Fitting a nanobody to a DUF1320 protein

A glycine sits within a helix of our target, a DUF1320 domain-containing protein from Spirochaetota. Having no side chain, it leaves a patch of helix exposed beside a tyrosine.

The target: MYCQINDLFNQMDSESLKRYAGEAEDTGDEYIGRVESAISKASAEIDGYLLVKYAVPLSVSEKIYPMVVKIAVDFALFNVVSRRGFGKEANEQIIFERYKNGIEYLKKISGFSEQGKNSASSGGLPLIKSPEKMFNDWRGF

The starting nanobody, a VHH of 114 residues: QVQLVETGGGLVQPGGSLRLSCTASGFTFSLSFMTWYRQAPGKQRELVAVITPSESFANYTDSVRGRFTISRDNTKNMVYLQMNSLKPEDTAVYYCNVYNSGSWGQGTQVTVSS

Numbering runs sequentially along each chain and follows no antibody scheme. Every structure and outcome here comes from computer prediction, with nothing measured in an assay.

The glycine is the target's Gly48, initially covered by the binder's CDR1. The binder's CDR2 reaches the target's Lys107 and the stretch from Ser110 to Gln115, while CDR3 lies by the target's Asp47. Each step mutates the working design, the best binder so far, and is compared with it.

Q: The binder's Phe33, in CDR1, rests against the target's Glu45, Gly48, Tyr49 and Trp138. What does Phe33→Trp do?

A: Predicted affinity falls sharply, and Phe33 stays. No reliable complex emerges, so new contacts cannot be read. The larger indole may not fit against the helix in this arrangement.

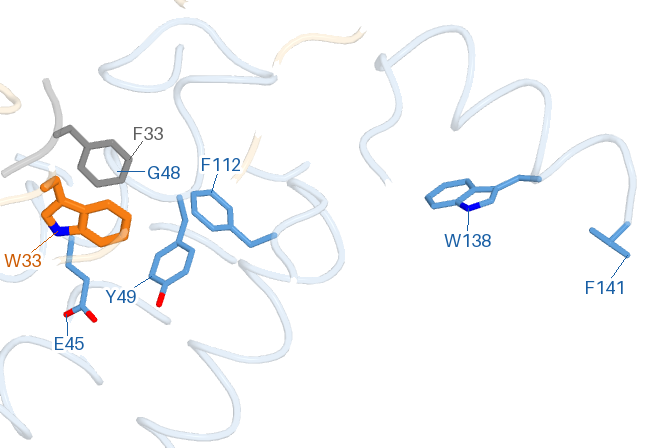
Phe33→Trp near the target's Glu45, Gly48, Tyr49 and Trp138, with the old side chain gray, the new one orange and target residues blue. Only one of the repeated predictions is pictured each time, with dashes for its possible hydrogen bonds; the text counts only contacts that most of the models share.

Q: In CDR2, the binder's Val50 touches the target's Val52 and Phe112. How does Val50→His fare?

A: It is predicted to bind far worse and is dropped. Its placement is uncertain, but a bulkier, polar ring plausibly suits these greasy neighbours poorly.

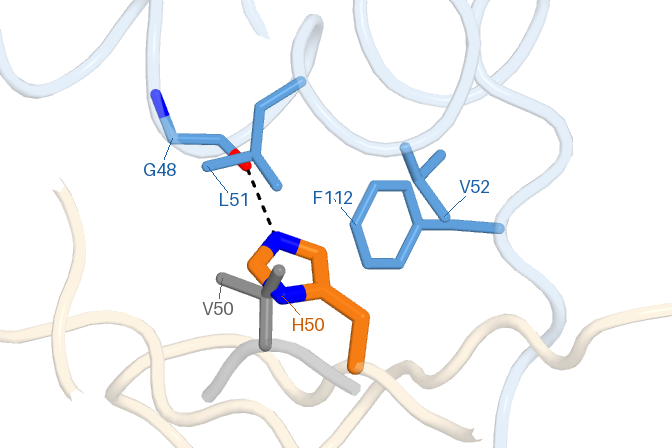
Val50→His with the target's Gly48, Leu51, Val52 and Phe112.

Q: The binder's Thr28, in CDR1, has no lasting target contact, while Phe33 covers the target's Gly48 patch. What about Thr28→Leu/Phe33→Trp?

A: The result is a large predicted loss, with no trustworthy pose, and neither mutation is kept. Trp33 alone did much the same, so we learn only that Leu28 does not rescue it.

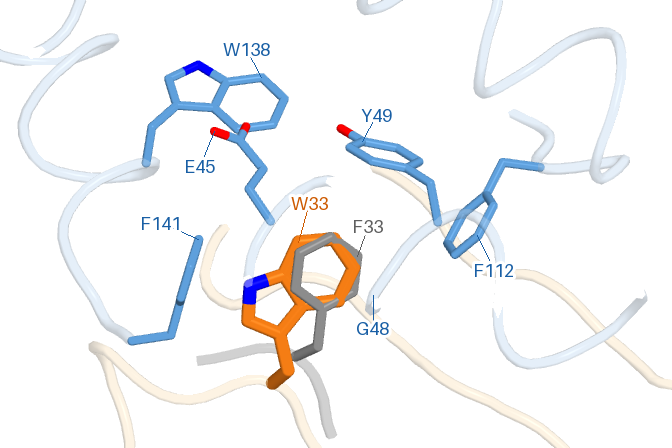
The Phe33→Trp mutation near the target's Gly48, Tyr49 and Trp138.

Q: The binder's Ser32, also in CDR1, makes no persistent contact with the target. Does Ser32→Ala matter?

A: Predicted affinity is essentially unchanged, and Ser32 remains. Alanine also stays clear of the target, although the binder's Leu31 now meets the target's Phe141. The lost hydroxyl apparently contributed little.

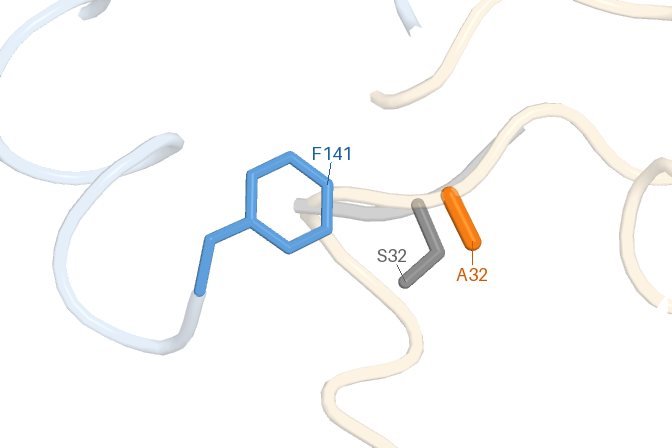
Ser32→Ala with the target's Phe141.

Q: The binder's Phe57, in CDR2, lies against the target's Lys107, Phe112, Ser113 and Glu114. What follows from Phe57→Lys?

A: A steep predicted loss rules it out. The model cannot settle on a complex. Lysine probably sacrifices hydrophobic packing while bringing positive charge close to the target's Lys107.

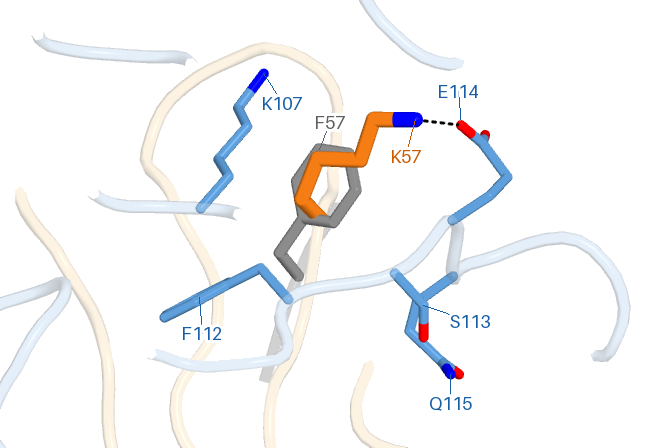
Phe57→Lys among the target's Lys107, Phe112 and Glu114.

Q: Back at the binder's Phe33, over the target's Glu45, Gly48, Tyr49 and Trp138, what does Phe33→Ala bring?

A: Predicted affinity drops heavily, and alanine is discarded. No dependable pose is found. Removing the ring, with nothing else changed, may leave too little to hold this part of the interface.

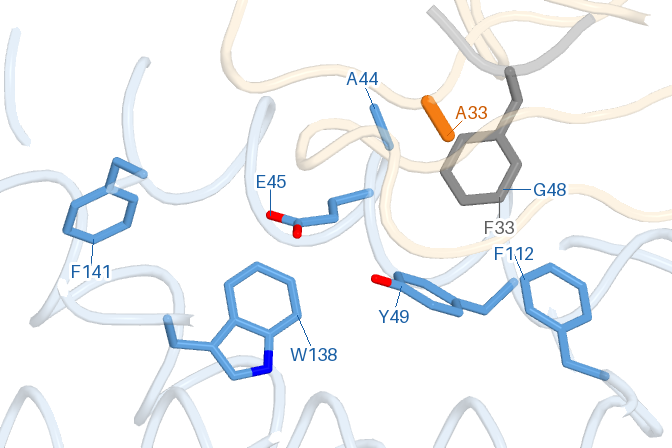
Phe33→Ala beside the target's Glu45, Gly48 and Tyr49.

Q: The binder's Leu31, in CDR1, touches the target's Asn136 and Asp137, and Phe57 touches the target's Lys107 and Phe112 through Glu114. How does Leu31→Met/Phe57→Tyr compare?

A: The pair is predicted to bind about as well and is not adopted. The binder shifts, bringing Met31 onto the target's Phe141. Tyr57 keeps the old packing, reaches the target's Met134 and hydrogen-bonds to its Lys107 and Glu114. Exposed hydrogen bonds may gain little because they replace bonds to water, though the two mutations could also offset each other.

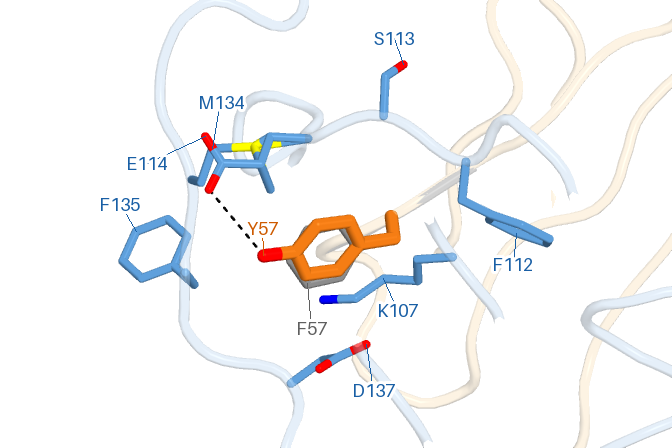
Phe57→Tyr near the target's Lys107, Glu114 and Met134, with the old binder laid onto the new pose.

Q: The binder's Ala58, in CDR2, pairs backbone to backbone with the target's Ser113 and touches its Gln115, while Phe33 sits on the target's Gly48 patch. What does Phe33→Tyr/Ala58→Leu give?

A: It gives a large predicted loss and is set aside. With no credible structure, the cause stays open: the hydroxyl might crowd the helix, or leucine might disturb the backbone pairing.

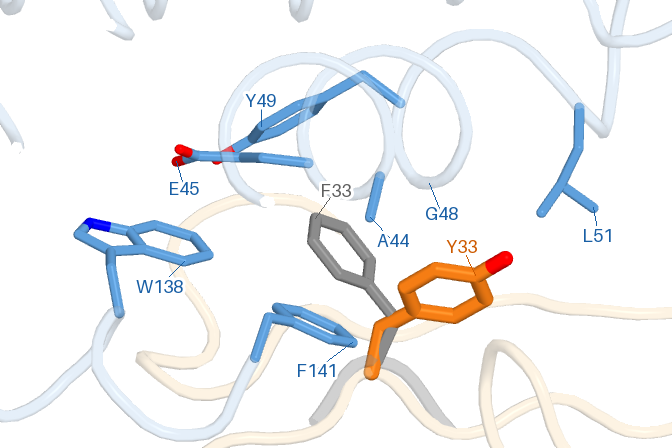
Phe33→Tyr near the target's Glu45, Gly48 and Tyr49, with the variant laid onto the earlier design's pose.

Q: In CDR2, the binder's Thr52 contacts the target's Tyr49 and Phe112, and Ala58 contacts the target's Ser113 and Gln115. What happens with Thr52→Gly/Ala58→Gln?

A: This variant is predicted to bind much worse, so both originals stay. Its docking is unresolved. Glycine removes packing surface and may loosen the loop, but we cannot separate that from the added bulk of glutamine.

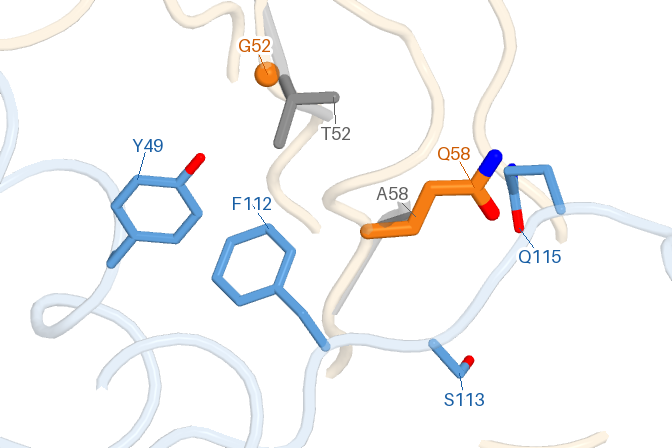
Thr52→Gly/Ala58→Gln with the target's Tyr49, Phe112, Ser113 and Gln115, the variant laid onto the earlier design's pose.

Q: The binder's Pro53, in CDR2, leans on the target's Trp138, and Phe57 on the target's Lys107 and Phe112 through Glu114. How about Pro53→Ile/Phe57→Tyr?

A: Predicted affinity plunges, no convincing pose appears, and the pair is dropped. Since Tyr57 was tolerated alongside Met31, suspicion falls on losing the proline, whose ring may shape the loop.

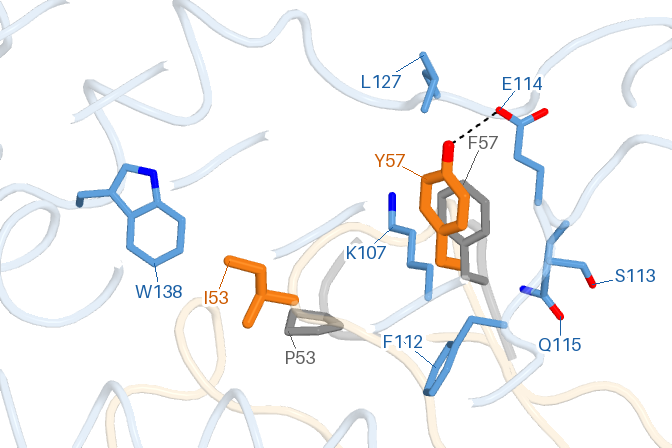
Pro53→Ile/Phe57→Tyr near the target's Lys107, Phe112 and Trp138.

Q: The binder's Glu55, in CDR2, only grazes the target's Gln115, while Pro53 meets the target's Trp138. What comes of Pro53→Leu/Glu55→Leu?

A: Another large predicted loss leaves the working design as it was. The binder cannot be placed with confidence. Proline is again missing, though losing an acid near the target's lysines could also contribute.

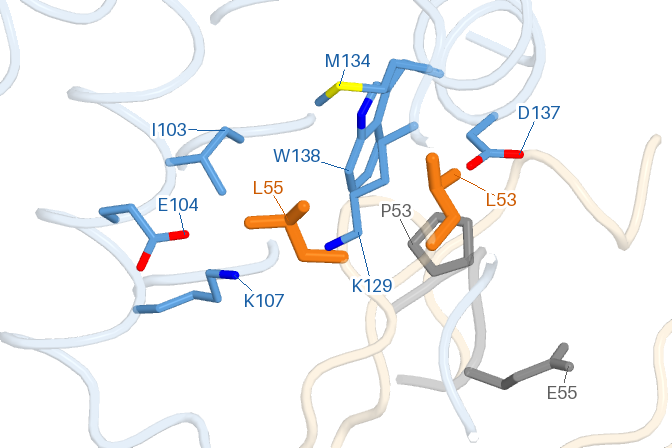
Pro53→Leu/Glu55→Leu near the target's Lys107, Lys129 and Trp138, with the variant laid onto the earlier design's pose.

Q: The binder's Phe57 spreads its ring across the target's Lys107, Phe112, Ser113 and Glu114. What is the effect of Phe57→Ile?

A: Predicted affinity holds about level, and Phe57 is retained. Isoleucine touches only the target's Phe112, while the binder's Ser56 gains a hydrogen bond to the target's Glu114. A nonpolar side chain seems sufficient here, even without a ring.

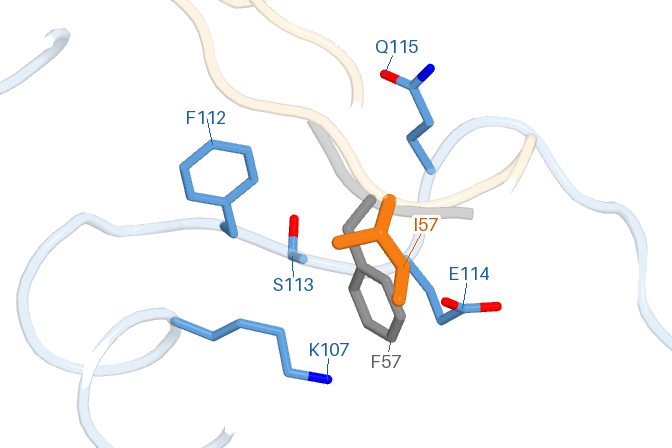
Phe57→Ile with the target's Lys107, Phe112 and Glu114.

Q: The binder's Glu55 makes only glancing contact with the target's Gln115. What does Glu55→Asp change?

A: Predicted affinity rises, and Asp55 enters the working design. It forms a salt bridge with the target's Lys107. The charge is the same, so the shorter, less flexible side chain probably positions it better.

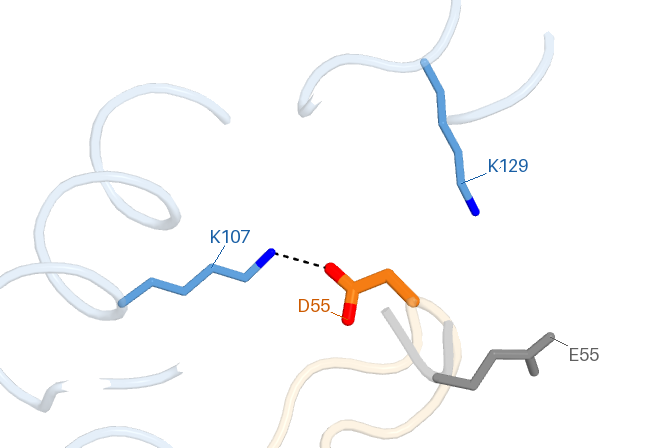
Glu55→Asp with the target's Lys107 and Lys129.

Q: The binder's Phe33 now lies on the target's Glu45, Gly48 and Tyr49, and Ser54, in CDR2, just brushes the target's Lys129. Where does Phe33→Pro/Ser54→Lys lead?

A: It leads to a predicted gain, and both mutations carry forward. The binder repositions, with Pro33 against the target's Ala44 and Gly48. Lys54 packs along the target's Glu45, forms a salt bridge with it and hydrogen-bonds to the target's Asn79. The binder's Val50 and Thr52 leave the target's Phe112 for its Gly48, Val50 also releases the target's Val52, and the binder's Leu31 meets the target's Lys41.

Alanine alone at binder position 33 fared badly, so smallness cannot be the whole explanation. Proline's compact ring and the new charge pair may together support a different fit, and neither can take sole credit.

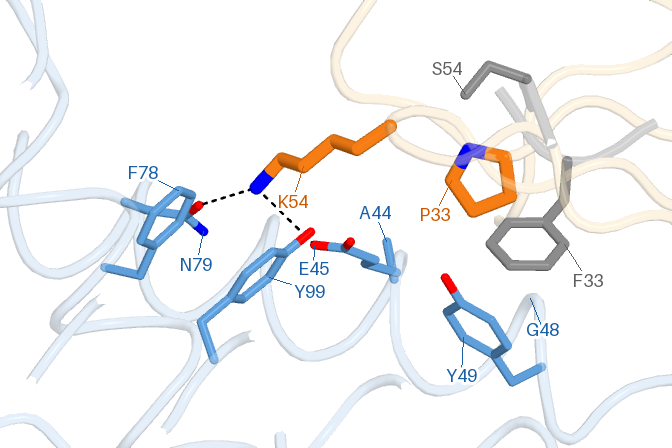
Phe33→Pro/Ser54→Lys with the target's Ala44, Glu45, Gly48 and Asn79.

Q: In this arrangement the binder's Asp55 hydrogen-bonds to the target's Tyr49 and pairs with its Lys107. What about Asp55→Gly?

A: The design is predicted to bind far worse, so Asp55 stays. No firm pose remains to inspect, but glycine can make neither side-chain interaction and probably makes the loop floppier.

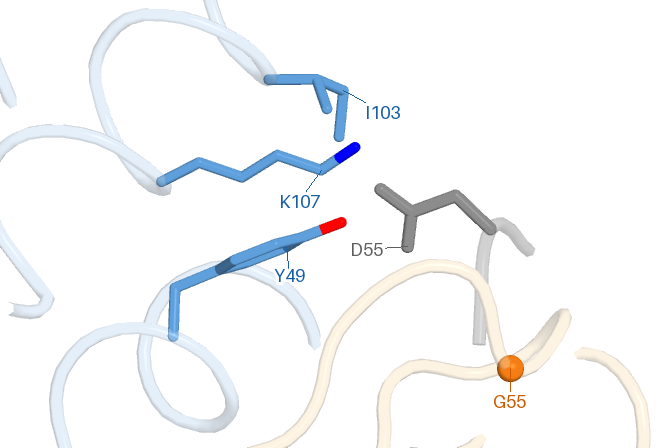
Asp55→Gly near the target's Tyr49 and Lys107, with the variant laid onto the earlier design's pose.

Q: The binder's Lys54 engages the target's Glu45 and Asn79. How does Lys54→Asn compare?

A: Predicted affinity falls, and lysine is kept. The pose moves, and Asn54 hydrogen-bonds to the target's Glu45 and Tyr99. These neutral bonds apparently cannot replace lysine's charge and reach.

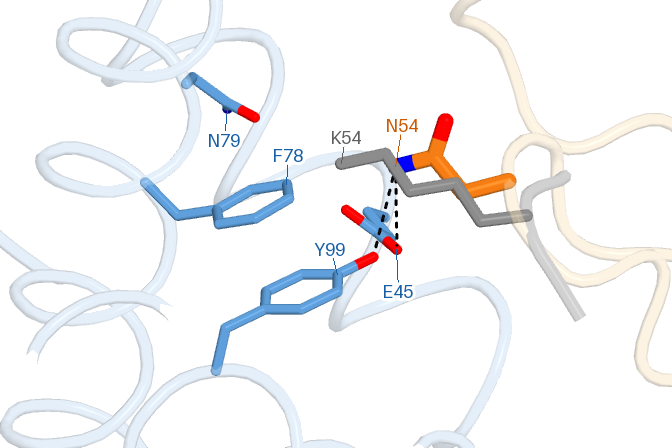
Lys54→Asn with the target's Glu45, Asn79 and Tyr99.

Q: The binder's Val50 now sits against the target's Gly48 and Leu51, while Ser101, in CDR3, has no stable target contact. What does Val50→Ile/Ser101→Ile do?

A: The predicted loss is large, the pose is indeterminate, and neither is adopted. Even one extra carbon at position 50 may crowd the helix, although Ile101 could instead be disturbing CDR3.

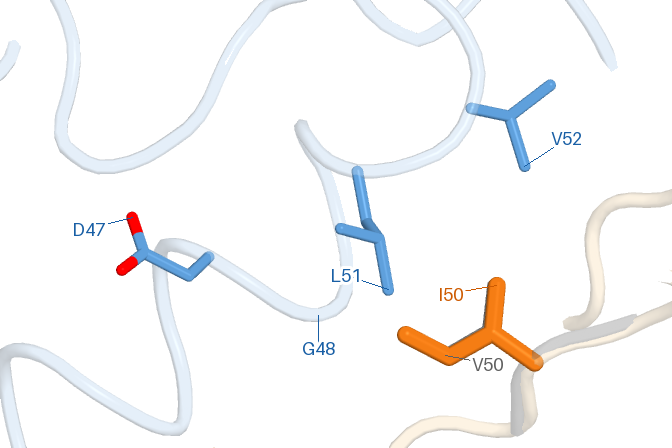
Val50→Ile near the target's Gly48 and Leu51, with the variant laid onto the earlier design's pose.

Q: The binder's Phe57 now touches the target's Tyr49, Lys107, Ser110 and Phe112. The binder's Tyr99, in CDR3, contacts the target's Ala44, Asp47 and Val56, with a hydrogen bond to Asp47. What results from Phe57→Trp/Tyr99→Ile?

A: The pair is predicted to bind better and joins the working design. The binder shifts again. Trp57 covers the target's Tyr49, Lys107 and Ser110, and Ile99 rests on the target's Ala44 and Asp47. The binder's Asn100 takes over hydrogen bonding to that aspartate, while its Pro53 loses contact with the target's Glu45. A broader ring and a more compact CDR3 residue may seat the binder better, but the contacts do not clearly explain the gain or show which mutation supplies it.

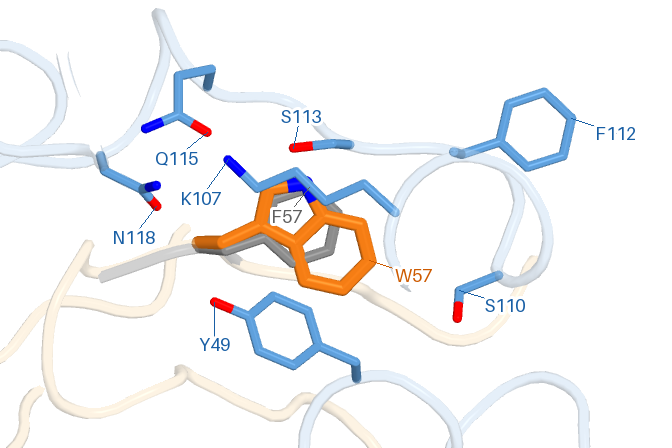
Phe57→Trp with the target's Tyr49, Lys107 and Ser110, the old binder laid onto the new pose.

The best design overall carries Phe33→Pro/Ser54→Lys/Glu55→Asp/Phe57→Trp/Tyr99→Ile. Its interface is modelled with confidence, and it is predicted to bind far better than the starting nanobody.

Its sequence: QVQLVETGGGLVQPGGSLRLSCTASGFTFSLSPMTWYRQAPGKQRELVAVITPKDSWANYTDSVRGRFTISRDNTKNMVYLQMNSLKPEDTAVYYCNVINSGSWGQGTQVTVSS

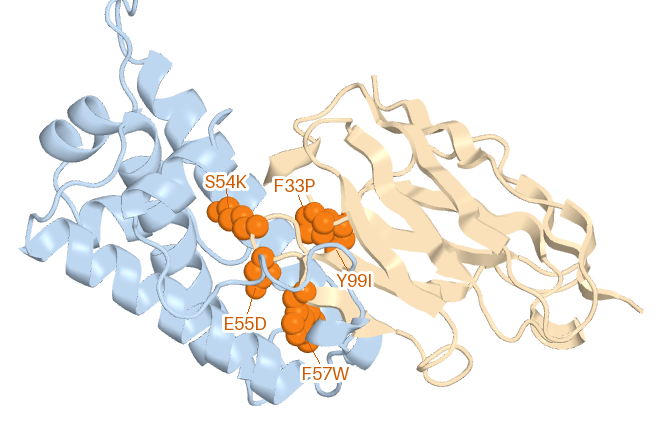
The whole final complex, with the target pale blue, the binder pale orange and side chains that differ from the start as orange spheres.

What, then, does this target want? The predictions favor compact side chains against the helix around its Gly48: the binder's Pro33, Val50, Thr52 and Ile99, with proline tested only in designs that have lysine or asparagine at 54. They favor complementary charges in CDR2, and these have the most direct support from single mutations: a long, positive Lys54 for the target's Glu45, and a short, negative Asp55 for the target's Lys107 and Tyr49.

Binder position 57 accepts hydrophobic or aromatic side chains, with tryptophan in the best design. Around this core, the binder's Leu47 covers the target's Leu51 and Val52, and its Asn59 and Asn100 hydrogen-bond to the target's Ser110 backbone and Asp47, respectively.

The predictions argue against tryptophan or a lone change to alanine at binder position 33, histidine at 50, asparagine in place of Lys54, glycine at 55 and lysine at 57. More tentatively, since these changes came only in pairs, they favor keeping Pro53 and avoiding extra bulk at 58.